The target is a bacterial protein of the toluene-4-monooxygenase system B family. Its site is a largely hydrophobic stretch of strands, bordered by loops that present a phenylalanine, a methionine and several polar and charged groups.

Target sequence: MIDLAGAILVPSRRVRRRRGALAPSPSSFIEEPTMALFPVISNFQEDFVLLLLPVDTENTMDEVAAAAAHHSVGTRVAPRPDKVVRVRRQGASDFFPRDQRLAETGVRPMETLEFIFCDA

The binder is a miniprotein of 72 residues in three helices, and it starts as: NSEIEEIVEKYFNLVPEKAKEMGKSKEKFLEGIEDFLEQLEFMMDMSGDEIKEELQEMYDEIKKAKKREFNQ

Structure prediction before any mutation:
């Protein structure tokens, strides 16, 4: 009873060993949905610090505002549930449309953005 | 480079004014600077070379400004 099945039964383990010893397999290279790490500076209303905010260029400005609020509201900034947080360039008077994607705004990496509580 | 200088200027001019208006201490302002520097380190580790160089430049400028303003 010379059973080479033990050696044959390892084909899937040989794939794992090759992955561990060599370059990762193509399936391990299936990138998660692209997250473009795009740094902006959050100047959040009523926050006493500026924060470095990692966002995705495919985010809408509402999604960027939600990310900023996540890091400021509830810790240093009191919640205002009857307001919406909107985004504009530092020093600008006009806000980006809420559904505009960051990629469409011309915002540069590490640019400072204002996050302001506004009436809904 | 000039954008980085603006960001550093805003941090060390705007943030102390905001902290004073909110009744926060100088120590709380320093904690915010340290958190910002930690976030820069994290993002540099996750960034491609071009963005990493910009983040490193901002990191260095903020550290220099922190030393000037707080001797730390």
């Amino acid at each position: 009873m010379i059973d080479l099945a033990g050696a044959i039964l390892v084909p899937s383990r040989r794939v794992r060993r090759r992955r561990g010893a060599l370059a990762p397999s193509p399936s391990s290279f299936i990138e998660e949905p692209t997250m473009a790490l795009f740094p902006v500076i959050s100047n959040f209303q009523e926050d006493f610090v500026l924060l470095l905010l990692p966002v995705d260029t495919e985010n809408t400005m509402d999604e960027v505002a939600a990310a900023a609020a996540h890091h400021s509201v509830g810790t240093r900034v009191a919640p205002r549930p009857d307001k919406v947080v909107r985004v504009r360039r530092q020093g600008a008077s006009d806000f980006f449309p809420r559904d505009q994607r960051l990629a469409e705004t011309g915002v540069r990496p590490m640019e400072t953005l204002e996050f302001i509580f506004c009436d809904a | 480079n000039s954008e980085i200088e603006e960001i550093v200027e805003k941090y060390f001019n705007l943030v102390p004014e905001k902290a004073k208006e909110m009744g926060k201490s100088k120590e709380k302002f320093l904690e915010g600077i340290e958190d910002f520097l930690e976030q820069l380190e994290f993002m540099m580790d996750m960034s491609g070379d071009e963005i990493k160089e910009e983040l490193q430049e901002m990191y260095d400028e903020i550290k220099k400004a922190k030393k000037r303003e707080f001797n730390q």

The binder's first helix lies along the target's E46 to L50 loop, its second crosses the strand bearing target L51 and L52, and its third rests against target P39 and M110. Every structure and every verdict on binding here is computed, not measured.

The first mutant combines K18F in the first helix with K24L in the following loop. Binder K18 hydrogen bonds to target N43 and to the backbone of F44 and D47, and both lysines lie against target F48. Predicted affinity is lower than for the starting design. The mutant cannot be placed reliably on the target. Phenylalanine cannot make the lysine's hydrogen bonds, which is a plausible cost, though either swap could be responsible.

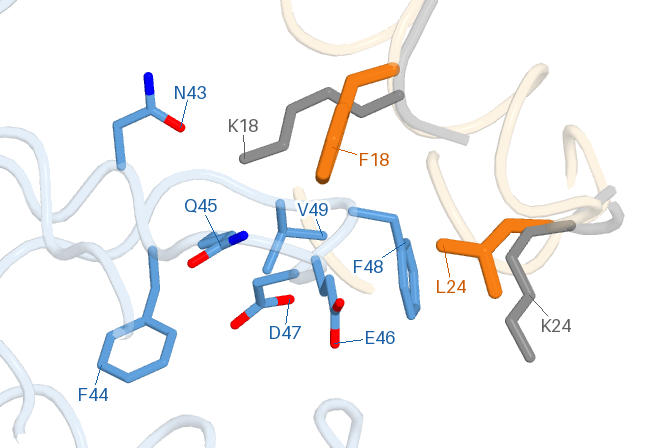
K18F and K24L laid onto the earlier pose beside target N43 to V49, with old side chains in gray, new ones in orange and target residues in blue. In every panel, a dashed line is a polar contact in that particular model; the text counts only contacts that most of the models share.

Again from the starting design, E3L is paired with K18E. Binder E3 forms a salt bridge with target R108, while K18 supplies the hydrogen bonds just described. This mutant is expected to be a weaker binder, and its bound position is uncertain. Leucine cannot keep the salt bridge, and glutamate would bring negative charge toward backbone carbonyls in an acidic loop, so both swaps may contribute.

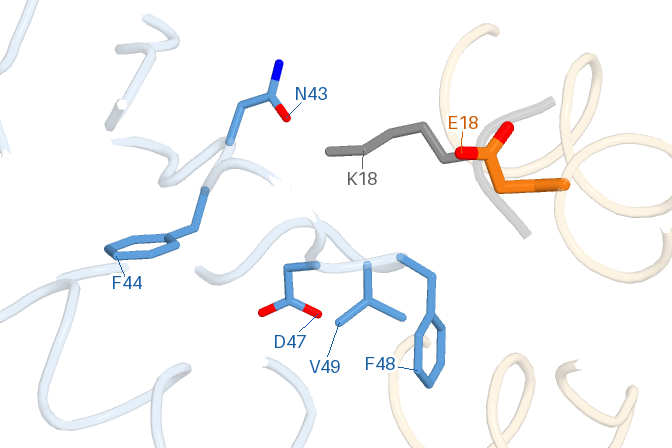
K18E with target N43, F44, D47, F48 and V49.

K28F puts an aromatic ring in the second helix, where the lysine rests on target F48. The swap is predicted to be harmful. No dependable model of the complex emerges, so contacts cannot explain why. Two phenylalanines can stack well, but a rigid ring may be harder to accommodate here than a flexible chain.

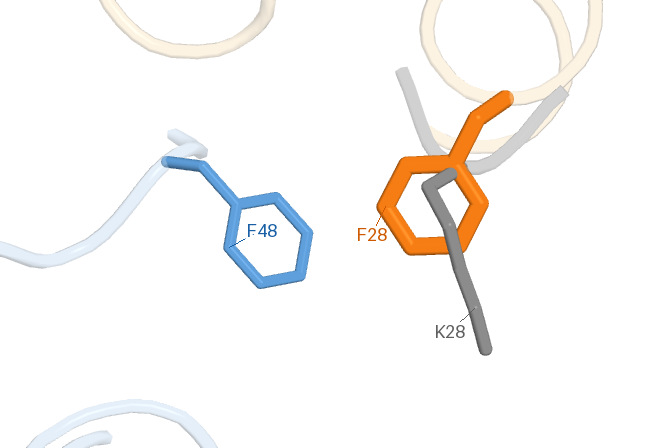
K28F beside target F48.

A19E replaces a small residue of the first helix that only grazes target F48. The mutant underperforms in silico, and its contacts remain unresolved. A longer, charged side chain may be crowded there, or repelled by the nearby target acids E46 and D47.

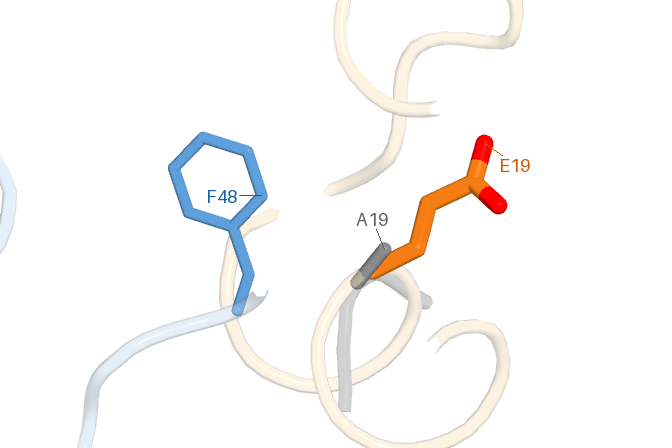
A19E laid onto the earlier pose, with target F48.

K18E appears again, now with K24R. The binder's K18 donates hydrogen bonds to the target loop, and its K24 leans on target F48. The result is a poorer predicted binder, with no trustworthy placement. Since arginine preserves the charge at position 24, suspicion falls on the charge reversal at 18, although that swap is not tested alone.

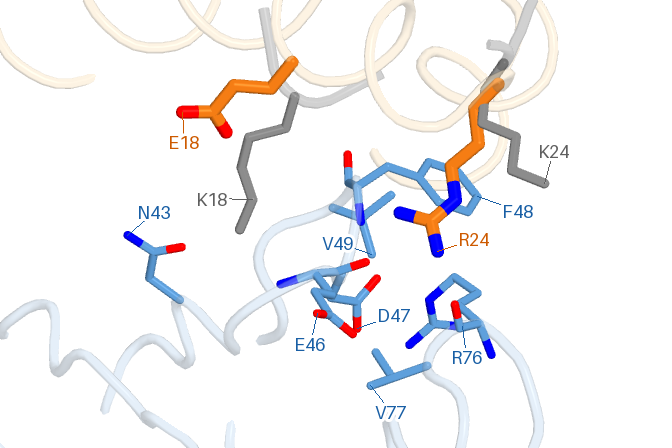
K18E and K24R laid onto the earlier pose, with target N43, E46 to V49, R76 and V77.

The next mutant makes two swaps in the second helix, K28E and L40M. The lysine touches target F48, and the leucine touches target L52. Predicted affinity is higher, and this becomes the best design so far, with both swaps carried forward. Binder E28 only brushes target F48, while M40 keeps the contact with target L52. Methionine may fit that leucine more comfortably, or glutamate may suit a binder surface rich in lysines, but the two effects cannot be separated.

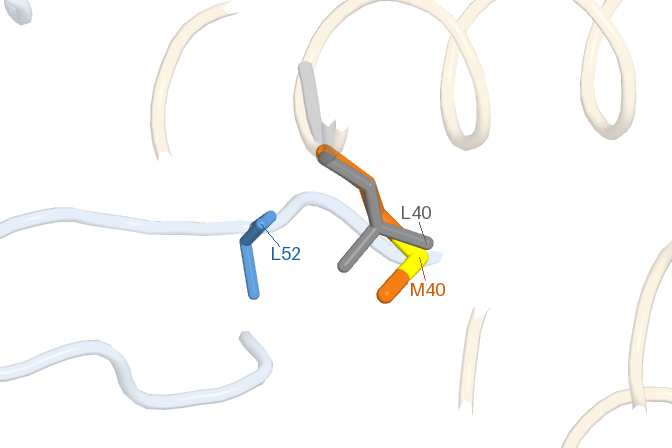
L40M with target L52, the old binder laid onto the new pose.

M44V alters a residue late in the second helix that has no lasting contact with the target. Compared with the best design so far, the mutant is expected to be a weaker binder. Valine makes no lasting contact either, but the binder shifts and its E54 loses contact with target M110. A short, beta-branched residue suits a helix less well than methionine and may change how the helices sit together.

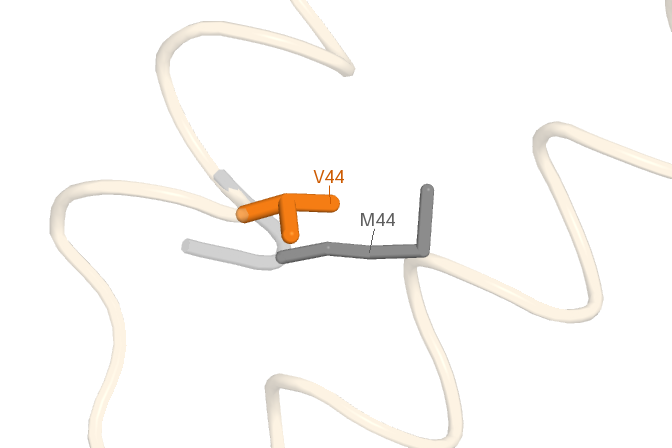
M44V, with no target residue close enough to be drawn.

F42M changes another residue of the second helix without a stable target partner. Predicted affinity is essentially unchanged, and the swap is not kept. Methionine likewise finds no regular partner, suggesting that the ring at this position matters little to recognition.

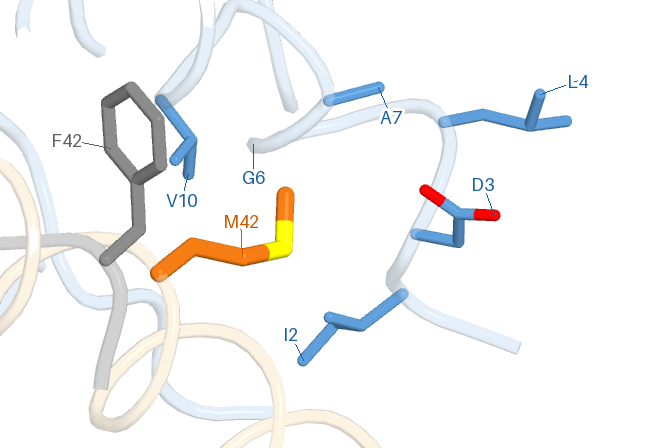
F42M with target I2, D3, L4, G6, A7 and V10.

E38L and D45G together remove two acids from the second helix, neither in regular contact with the target. The mutant is a far poorer predicted binder and has no reliable bound arrangement. The old contacts offer no explanation. Glycine may loosen the helix, and the loss of two surface charges may disturb the binder itself.

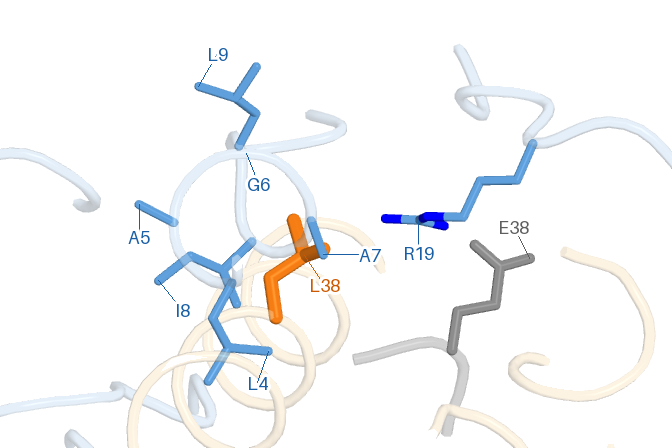
E38L laid onto the earlier pose, with target L4 to L9 and R19.

In the first helix, V15Y is combined with K18Q. The valine sits against target L50, and the lysine holds target N43, F44 and D47 while lying on F48. This pair underperforms in silico. Binder Y15 hydrogen bonds to target N43 and touches F48, V49 and L50, but Q18 hardly reaches the loop. The binder shifts, so that its Y11 gains contact with target V49 and a hydrogen bond to the L50 backbone, while its M22 leaves target E46. The new contacts apparently fail to repay the loss of the lysine's charge and hydrogen bonds.

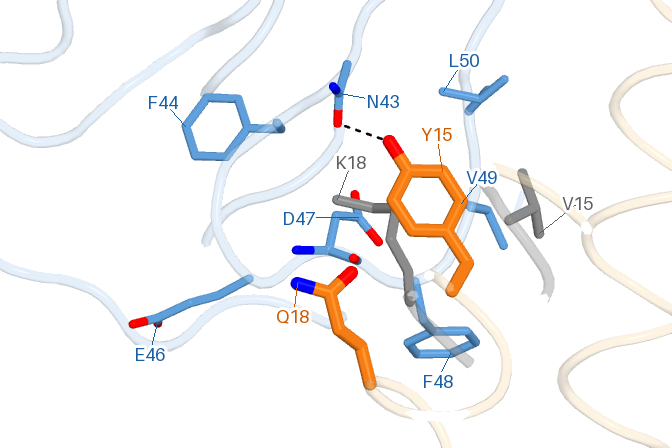
V15Y and K18Q with target N43, F44 and E46 to L50.

D35L replaces an aspartate of the second helix that has no steady partner on the target. The mutant outperforms the best design so far in silico, and the swap is carried forward. Binder L35 now lies against target L51, and binder Q39 gains contact with the same residue. The likely benefit is that a nonpolar side chain covers a hydrophobic part of the strand that aspartate is ill suited to bury.

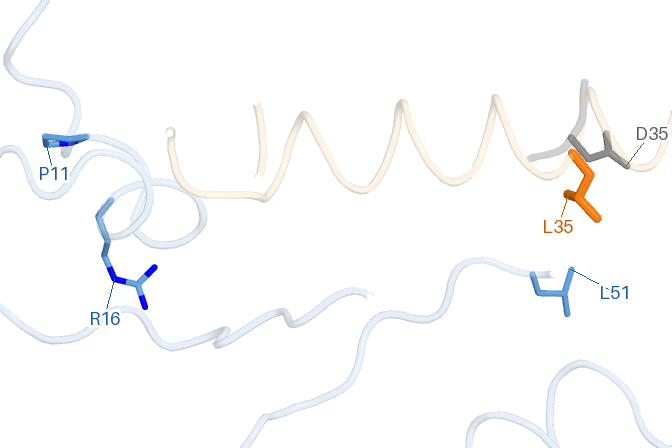
D35L with target P11, R16 and L51.

K18P and F36H are made together. Binder K18 here hydrogen bonds to target N43 and the D47 backbone and touches F48, while F36, in the second helix, nestles among target I41, L50, L51 and L52. Predicted affinity is much lower, and the complex cannot be modelled with confidence. Proline disrupts helices and donates no hydrogen bond, and histidine is a polar substitute in a hydrophobic cluster. Either could account for the loss.

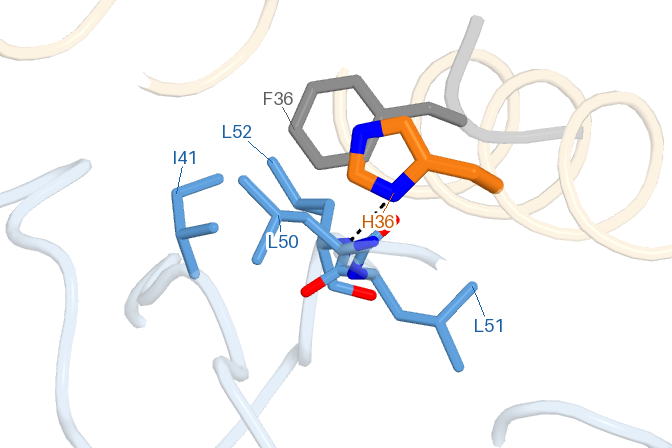
F36H among target I41, L50, L51 and L52.

Another mutant joins K24F to L35M. The loop lysine lies on target F48, and the newly introduced leucine on target L51. The combination is predicted to be very harmful, and no credible placement shows what the new side chains do. Both swaps would seem to permit nonpolar contact, so the cause is unclear, although every mutant that replaces binder K24 has fared worse.

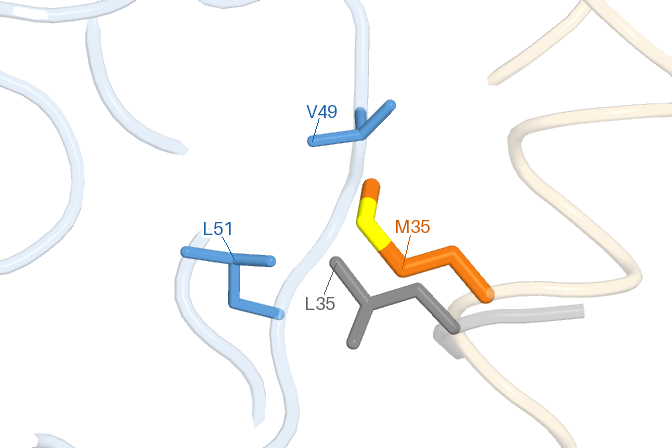
L35M with target V49 and L51.

Q39T shortens a residue in the middle of the second helix. The glutamine touches target L51 and L52 and hydrogen bonds to the L52 backbone. The mutant is a poorer predicted binder. Threonine still meets target L52 but loses both the hydrogen bond and the L51 contact. It is polar too, but probably lacks the reach to engage the strand's backbone.

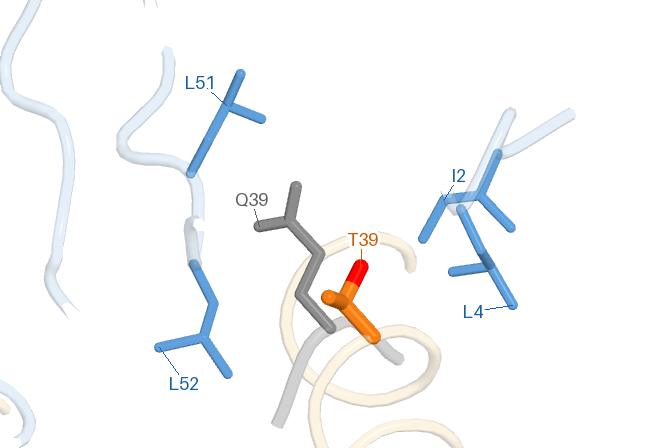
Q39T with target I2, L4, L51 and L52.

F29V puts a smaller hydrophobic residue early in the second helix, where the phenylalanine makes no sustained target contact. Predicted affinity is much higher, and the swap joins the best design so far. Valine makes no sustained contact either, though binder K18 now also touches target L50. That addition hardly explains so large a gain. Removing bulk may let the helices settle in a way that presents the existing interface better.

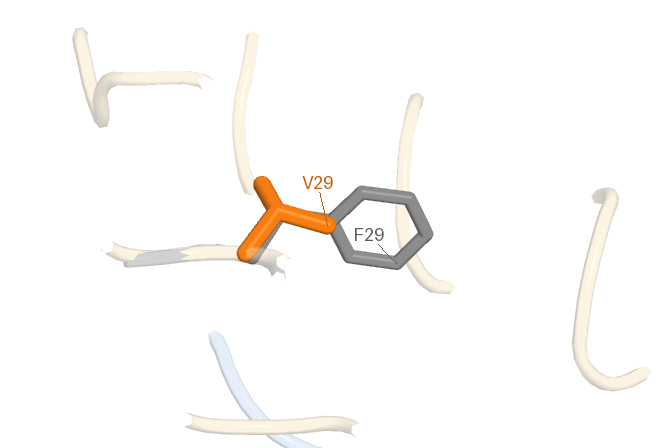
F29V, the old binder laid onto the new pose, with no target residue close enough to be drawn.

G32A in the second helix comes with K67L in the third. The glycine just skims target V49, and the lysine has no regular target partner. This mutant is expected to be a much weaker binder. Binder A32 now presses on target V49 and binder A19 on target F48, while L67 stays unengaged. Meanwhile binder K18 loses its packing against target N43 and L50, and binder E28 its packing against F48. The added methyl group may act as a wedge against the target loop, although an indirect effect of K67L cannot be excluded.

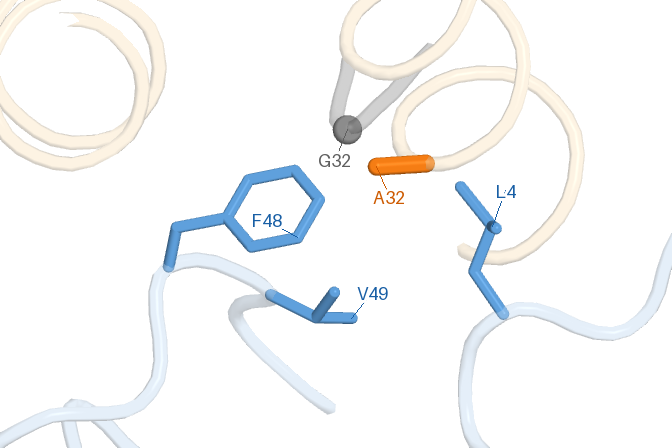
G32A with target L4, F48 and V49.

M22Q changes the end of the first helix, where methionine lies across target E46, D47 and F48. The swap is predicted to be harmless but brings no clear gain, and it is not kept. Glutamine touches target E46 and F48 and hydrogen bonds to the E46 backbone. The new bond probably about offsets the lost contact with target D47.

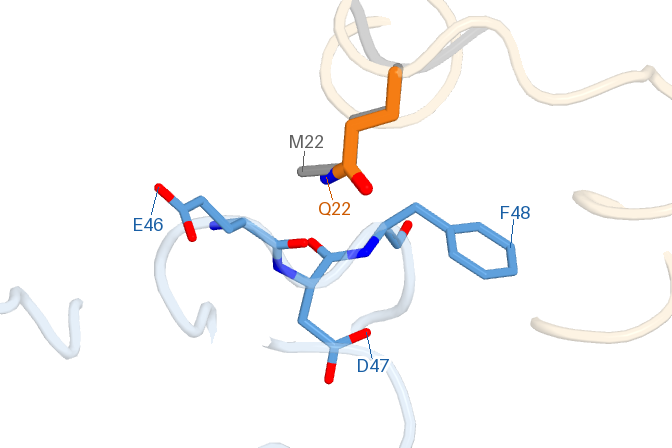
M22Q with target E46, D47 and F48.

The best design overall carries K28E, F29V, D35L and L40M. It is a far better predicted binder than the start, and its interface is modelled with confidence.

Final sequence: NSEIEEIVEKYFNLVPEKAKEMGKSKEEVLEGIELFLEQMEFMMDMSGDEIKEELQEMYDEIKKAKKREFNQ

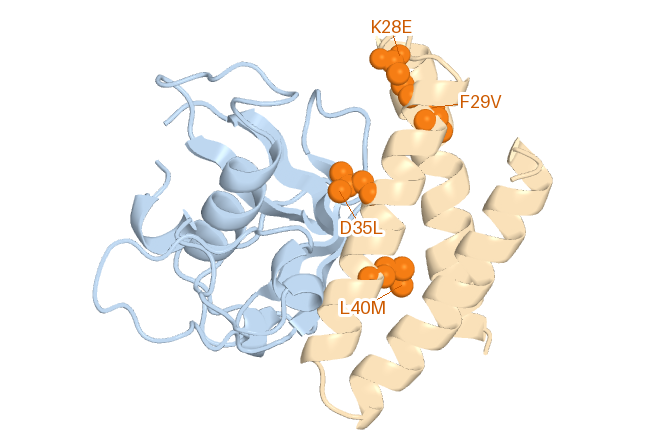
The final complex, with the target in pale blue, the binder in pale orange and the side chains that differ from the start as orange spheres.

The predictions favor a binder that covers the target's strands with nonpolar side chains and reaches its backbone with long polar ones. On the second helix, L35, F36, M40 and M43 cover target P39, I41 and L50 to P54, and glutamine at 39 bonds to the target's L52 backbone. On the first helix, lysine at 18 appears well matched to target N43 and the backbone of F44 and D47, although its replacements all come with other swaps. Binder Y11, L14 and V15 surround target L50, binder K24 and E28 flank target F48, and position 22 accepts methionine or glutamine. Binder E3 pairs with target R108, and binder E54, L55 and M58 meet target M110.

Positions outside the interface matter too, with valine favored over phenylalanine at binder position 29 and methionine over valine at 44. The predictions argue against shortening the binder's Q39, and against glutamate at 19 or phenylalanine at 28. Less certainly, because the evidence comes from paired swaps, they also discourage replacing its K18, K24 or F36, enlarging G32, or trading the acids at 38 and 45 for leucine and glycine.